User: I'm looking at the surface of an Escherichia prophage protein that an antibody Fv covers: one stretch of helix plus the chain's tail, where helix gives way to loops. Here are the sequences, numbered sequentially along each chain.
Target, prophage protein: MTELTKEQLIEEAKLKIAIAKCHPNSEMARVEGELFKIALASLVAEPAGKLHEYKPVGYQRLVDELTMLVKQLAWQLRKAKPGCKLPDKAMDYLERNGLISVEDVLR
Starting binder, heavy-chain and light-chain variable domains: VH: EVQLQQSGAELVRPGALVKLSCKASGFTITENSIHWVKQRPEQGLEWIGWINPRVGRVIYDPRFRGKASITADTSSNTAYLQLSSLTSEDAAVYYCATFIKRGDELYDYWGQGTTLTVSA VL: DIQMTQSPSSLFASLGGKVTITCKASQDIPIFLAWFQHKPGKGPRLLIHYATNLAPGIPSRFSGSGSGRDYSFSISNLEPEDIATYYCLQSLSGRTFGGGTKLEIK
What does that surface offer?

Reply: It offers a mix of grease and charge. On the target, Met68, Lys71, Gln72 and Trp75 line a helix, with Asp64 and Glu65 nearby. The tail adds Gly98, Leu99, Ile100 and Ser101, then acidic Glu103 and Asp104, then Leu106 and Arg107. The heavy chain mostly covers the tail; the light chain covers the helix and reaches Asp104 and Leu106. Each binding change we discuss reflects how a structure prediction model rates that variant's interface; the structures are computed too, and nothing here is measured.

User: Trial 1 pairs heavy-chain V58K, in CDR-H2, with light-chain Q27R, in CDR-L1. Estimate whether V58K/Q27R improves, impairs, or maintains binding.

Reply: Likely maintains, by prediction, so the start stays the running best. Val58 only grazes target Gln60, while Lys58 forms a salt bridge with target Glu53. Gln27 lies loosely near Met68 and Gln72; Arg27 rests more firmly on Met68. However, heavy-chain Arg54 loses its contacts with Glu95, and heavy-chain Arg65 loses its salt bridge with Asp64. The new charge contacts may simply be offset by the lost ones.

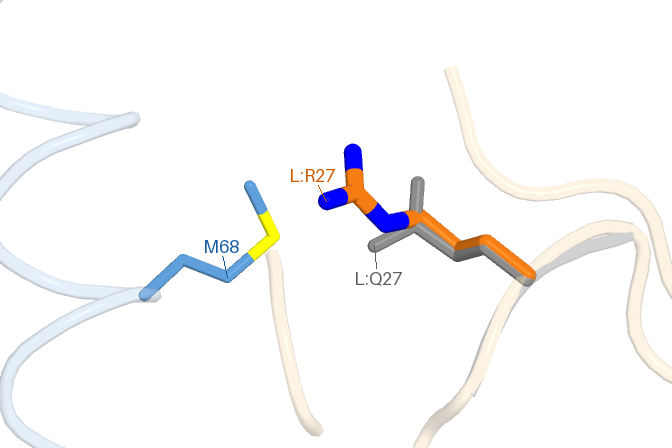
Light-chain Q27R beside target Met68, with the old side chain gray, the new one orange and the target blue. In every panel, a dashed line is a polar contact in that particular model; the discussion ignores those that don't recur across predictions.

User: Trial 2 is heavy-chain D104Q, in CDR-H3. Assess whether D104Q damages binding to the target.

Reply: It doesn't; predicted binding is stable, and the running best is unchanged. Asp104 makes a salt bridge with target Arg107. Gln104 has no charge to offer and keeps only a loose contact there. That salt bridge seems to contribute little, perhaps because it lies near the very end of the target chain.

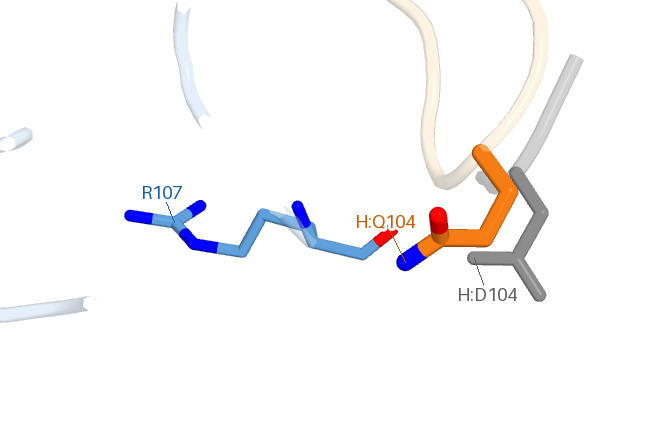
Heavy-chain D104Q near target Arg107.

User: Trial 3 changes two light-chain residues, F32V in CDR-L1 and R95S in CDR-L3. Would it be possible for you to tell me how binding shifts, if at all, with the F32V/R95S variant?

Reply: It shifts sharply downward in the prediction, so the swaps are dropped. In the running best, Phe32 lies against target Lys71 and Leu106, and Arg95 forms salt bridges with Glu103 and Asp104. For the variant, the model finds no placement it trusts, so there are no new contacts to read. Losing a large aromatic ring and a positive charge together plausibly explains the drop, but this trial can't say which matters more.

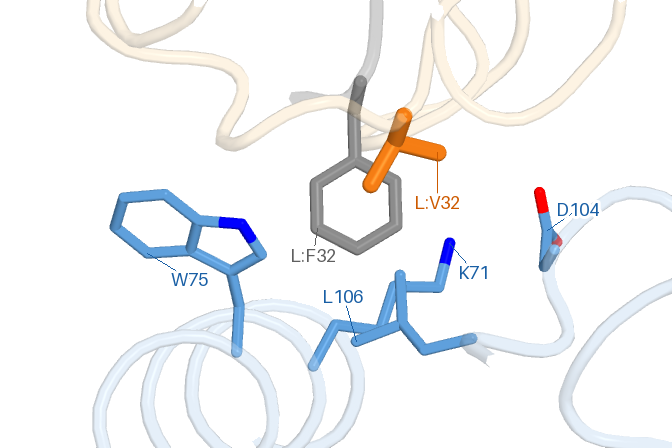
Light-chain F32V near target Lys71, Trp75, Asp104 and Leu106.

User: Trial 4 joins heavy-chain W50D, in CDR-H2, with heavy-chain L106V, in CDR-H3. Indicate whether W50D/L106V raises, lowers, or preserves binding to the target.

Reply: It lowers it, the model predicts, and the running best stands. Trp50 covers target Gly98, Leu99 and Ile100; Asp50 manages only a slight contact with Ser101. Val106 still touches Glu103, as Leu106 does. A small, charged side chain is a poor substitute for a broad ring over that greasy loop, which probably accounts for much of the loss, though the two swaps were not separated.

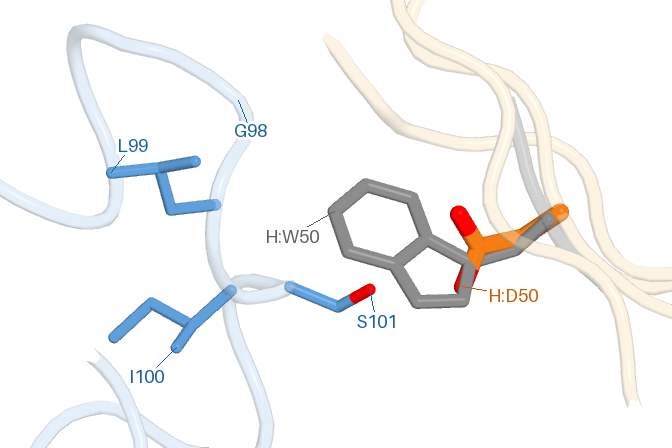
Heavy-chain W50D near target Gly98, Leu99, Ile100 and Ser101.

User: Trial 5 combines heavy-chain S33N, in CDR-H1, with light-chain S93Y, in CDR-L3. True or false: S33N/S93Y makes the binder a weaker binder of the target.

Reply: False; it is predicted to become a stronger binder, and both swaps carry forward into the new running best. Ser33 has only a faint contact with target Ser101, whereas Asn33 rests on it and hydrogen-bonds to the backbone of Ile100. Ser93 touches Met68; Tyr93 spreads over Asp64, Glu65 and Met68. The gain comes despite the loss of heavy-chain Arg54's salt bridge with Glu95. Larger side chains making more contact probably help, but the credit can't be divided.

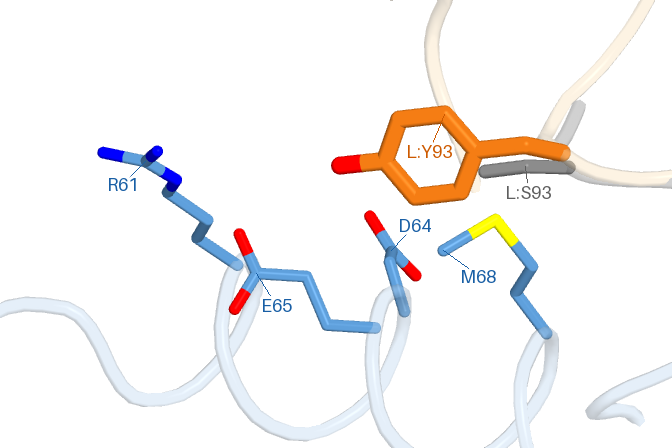
Light-chain S93Y near target Arg61, Asp64, Glu65 and Met68.

User: Trial 6 is heavy-chain R54K, in CDR-H2. Estimate whether R54K improves, impairs, or maintains binding.

Reply: Likely maintains, according to the model, so Arg54 stays in the running best. Arg54 lies against target Arg96 and hydrogen-bonds to its backbone; Lys54 holds no steady contact at all. Losing that much without a predicted penalty suggests that Arg54's contacts add little here.

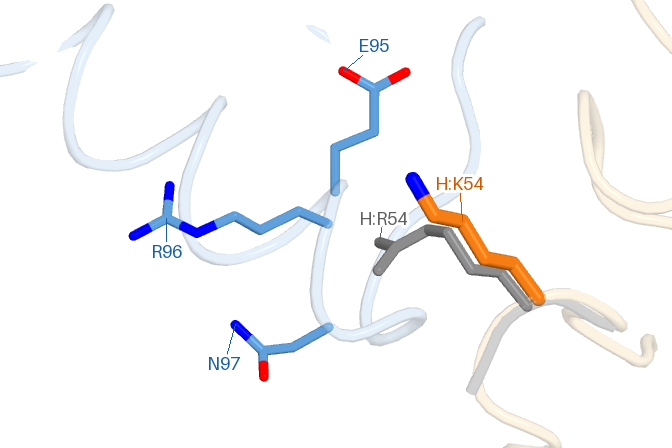
Heavy-chain R54K near target Glu95, Arg96 and Asn97.

User: Trial 7 returns to CDR-L1 with light-chain F32Q alone. Assess whether F32Q damages binding to the target.

Reply: It does; predicted binding suffers badly, and Phe32 is kept. In the running best, Phe32 sits against target Lys71, Asp104 and Leu106. Gln32 keeps only a weak contact with Lys71. Tyr93 gains a hydrogen bond to Asp64, but that doesn't rescue the variant. With no other swap involved, the loss points to position 32 itself: a polar side chain likely can't replace the ring beside Leu106.

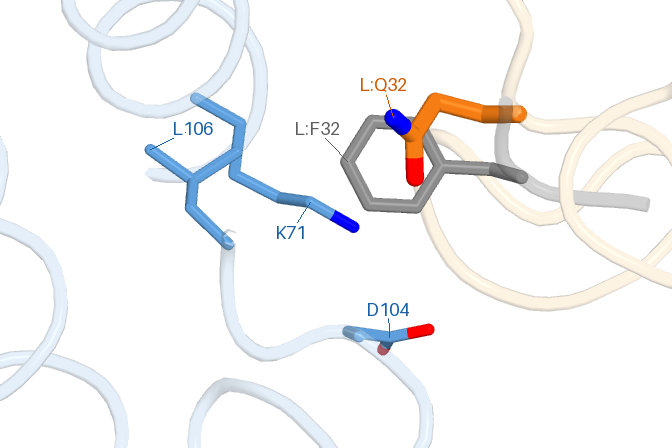
Light-chain F32Q near target Lys71, Asp104 and Leu106.

User: Trial 8 pairs light-chain I31N, in CDR-L1, with light-chain Y93H, in CDR-L3. Would it be possible for you to tell me how binding shifts, if at all, with the I31N/Y93H variant?

Reply: It shifts downward in the prediction, and neither swap is kept. Asn31 still touches target Trp75, as Ile31 does. His93 keeps Asp64 and Met68 but loses Glu65. Both swaps bring in more polar side chains, which may suit Trp75 and Met68 less well, but the contacts change too little to assign blame.

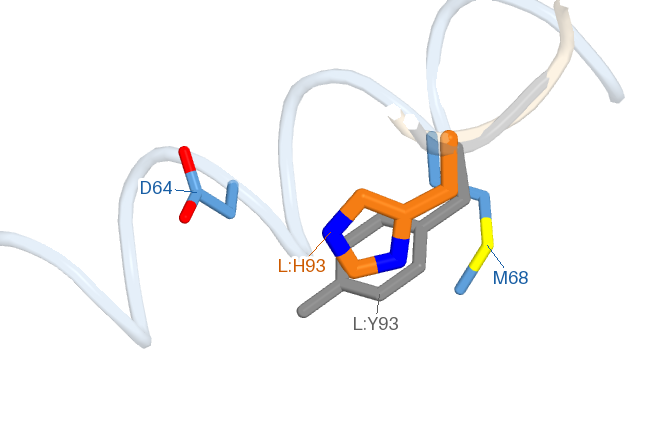
Light-chain Y93H near target Asp64 and Met68.

User: Trial 9 takes light-chain D28L, in CDR-L1, with light-chain Y50R, in CDR-L2. Indicate whether D28L/Y50R raises, lowers, or preserves binding to the target.

Reply: It lowers it, by prediction, so the running best stays put. Residue 28 has only a slight contact with target Gln72 either way. Tyr50 hydrogen-bonds to the backbone of Val105; Arg50 has just loose contacts with Val105, Leu106 and Arg107. Placing a positive charge near Arg107 is a plausible drawback, though the swaps were made together.

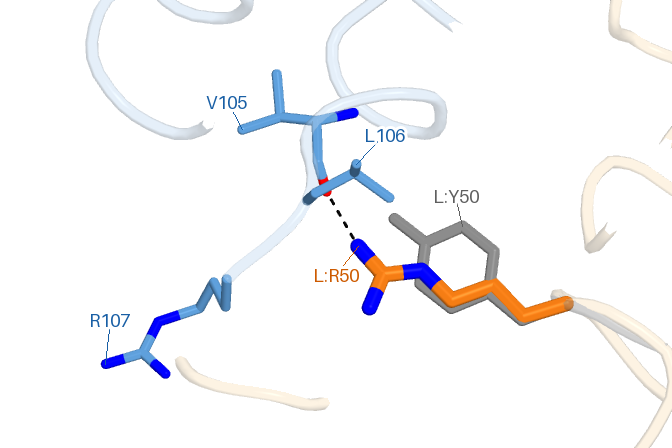
Light-chain Y50R near target Val105, Leu106 and Arg107.

User: Trial 10 joins heavy-chain F99W, in CDR-H3, with light-chain F32M, in CDR-L1. True or false: F99W/F32M makes the binder a weaker binder of the target.

Reply: True; it is predicted to become weaker, and both phenylalanines remain. Trp99 still lies against target Glu103, as Phe99 does. Met32 keeps Lys71 but loses Asp104 and Leu106. Heavy-chain Asn32 picks up contacts with Ser101 and Val102, yet the result still falls. Met32 is greasy but lacks a ring, which may be why it covers less, though F99W could also contribute.

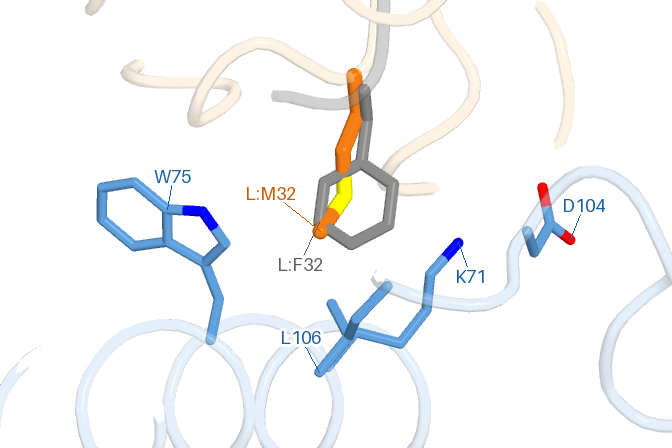
Light-chain F32M near target Lys71, Trp75, Asp104 and Leu106.

User: Trial 11 is light-chain Y50F, in CDR-L2, which removes a single hydroxyl. Estimate whether Y50F improves, impairs, or maintains binding.

Reply: Likely improves, the model says, and Phe50 joins the running best. Tyr50 hydrogen-bonds to the backbone of target Val105. Phe50 can't, but it settles against Asp104 and Leu106 instead. As a lone swap, this one earns its own credit: greasy contact with Leu106 appears to be worth more here than the hydrogen bond.

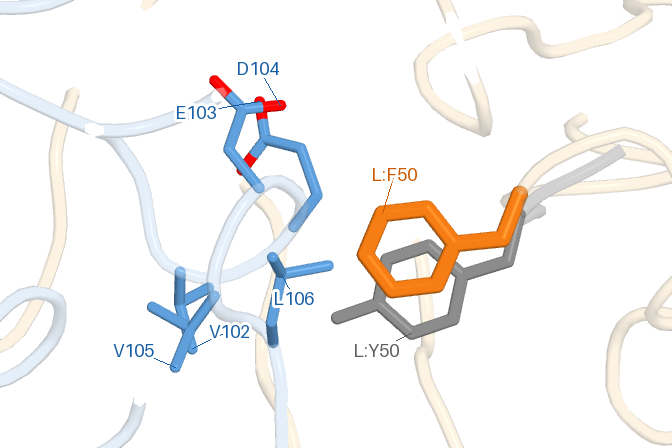
Light-chain Y50F near target Val102, Glu103, Asp104, Val105 and Leu106.

User: Trial 12 combines light-chain P30A, in CDR-L1, with light-chain G94L, in CDR-L3. Assess whether P30A/G94L damages binding to the target.

Reply: It doesn't; predicted binding improves, and both swaps enter the running best. Ala30 still touches target Trp75, as Pro30 does. Gly94 has no steady contact, while Leu94 reaches Asp64, and heavy-chain Arg65 now rests on Gln60. The added contact from Leu94 may help, but the pair was tested only together.

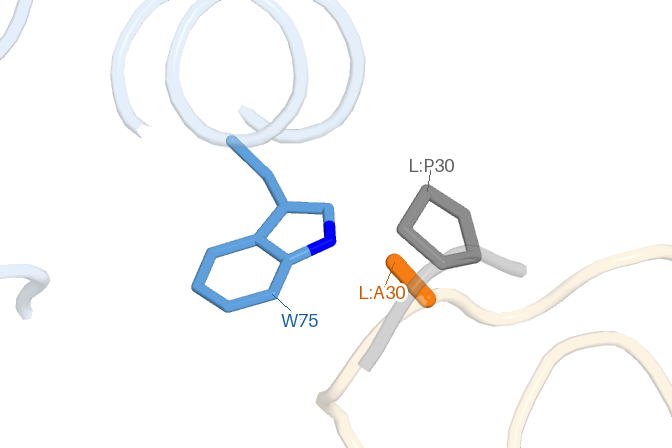
Light-chain P30A beside target Trp75.

User: Trial 13 revisits CDR-L2 with light-chain F50L. Would it be possible for you to tell me how binding shifts, if at all, with the F50L variant?

Reply: It doesn't shift appreciably in the prediction, so Phe50 stays. Leu50 touches the same two target residues as Phe50, Asp104 and Leu106. Both side chains are greasy, which suggests that this spot needs that character more than it needs a ring.

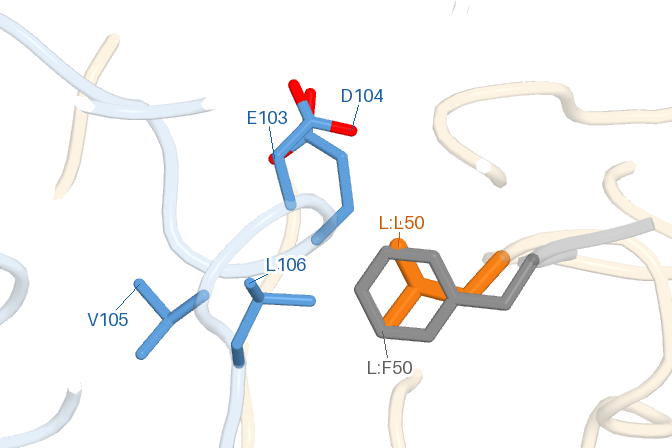
Light-chain F50L near target Glu103, Asp104, Val105 and Leu106.

User: Trial 14 is heavy-chain I59R, in CDR-H2. Indicate whether I59R raises, lowers, or preserves binding to the target.

Reply: It preserves it, as modelled, and Ile59 remains in the running best. Ile59 only brushes target Asp64, Gly98 and Leu99. Arg59 lies against Gln60 and Asp64 and forms a salt bridge with Asp64. Meanwhile Trp50 loses Leu99, Arg57 loses Gly98, and His35 loses its hydrogen bond to Ser101. The gain in charge pairing is probably cancelled by those losses.

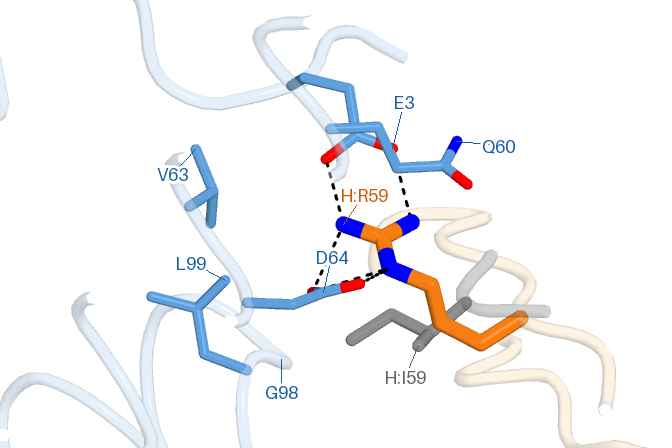
Heavy-chain I59R near target Gln60, Asp64, Gly98 and Leu99.

User: Trial 15 pairs heavy-chain W50F, in CDR-H2, with light-chain F32Y, in CDR-L1. True or false: W50F/F32Y makes the binder a weaker binder of the target.

Reply: False; its predicted binding barely shifts, and the running best keeps Trp50 and Phe32. Phe50 on the heavy chain has looser contacts with target Leu99, Ile100 and Ser101 than Trp50 does. Tyr32 keeps Lys71, Asp104 and Leu106 and adds a hydrogen bond to the backbone of Asp104. Both positions stay aromatic, which may be why little changes, though one swap could be masking the other.

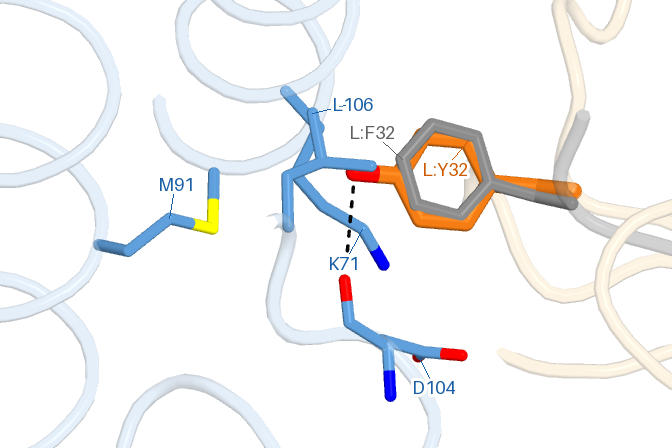
Light-chain F32Y near target Lys71, Met91, Asp104 and Leu106.

User: Which design finishes as the best?

Reply: The running best after trial 12, which carries heavy-chain S33N and light-chain S93Y, Y50F, P30A and G94L. It is predicted to bind far better than the start, with a confidently modelled interface.
Final binder, heavy-chain and light-chain variable domains: VH: EVQLQQSGAELVRPGALVKLSCKASGFTITENNIHWVKQRPEQGLEWIGWINPRVGRVIYDPRFRGKASITADTSSNTAYLQLSSLTSEDAAVYYCATFIKRGDELYDYWGQGTTLTVSA VL: DIQMTQSPSSLFASLGGKVTITCKASQDIAIFLAWFQHKPGKGPRLLIHFATNLAPGIPSRFSGSGSGRDYSFSISNLEPEDIATYYCLQSLYLRTFGGGTKLEIK

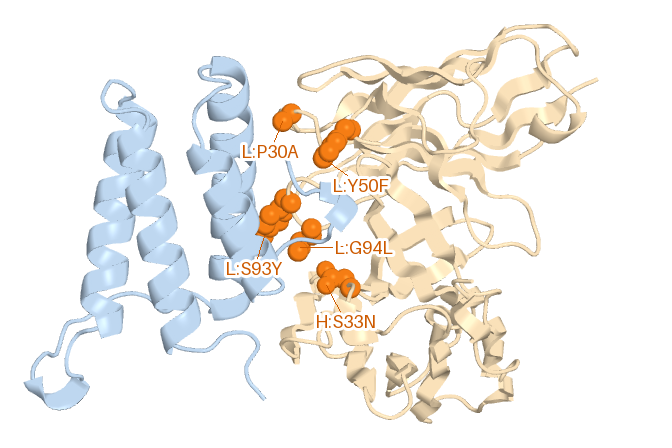
The whole final complex, target pale blue and binder pale orange, with the side chains that differ from the start as orange spheres.

User: So what does this target want from a binder?

Reply: Above all, the predictions favor an aromatic ring at light-chain 32, against Lys71, Asp104 and Leu106. Gln alone is very costly there, Val and Met appear only in losing pairs, and Tyr seems tolerated. Light-chain 50 favors a greasy side chain beside Leu106: Phe beats Tyr, Leu matches Phe, and Arg sits in a losing pair.

At light-chain 93, Tyr over Asp64, Glu65 and Met68 looks favorable, and Leu94 may add contact nearby, but both arrived with partners. Heavy-chain 50 seems to want a broad ring over the Leu99 to Ser101 loop; avoid Asp, with the caution that it too was tested in a pair. Asn at heavy-chain 33 is a reasonable choice beside Ser101. Light-chain Arg95 is worth keeping for its salt bridges with Glu103 and Asp104, although its own share was never isolated.

Finally, don't count on extra charge or hydrogen bonds at the rim. Heavy-chain D104Q and R54K lose such contacts at no clear predicted cost, and I59R gains a salt bridge with no clear benefit. The predictions favor greasy and aromatic cover over the centre first.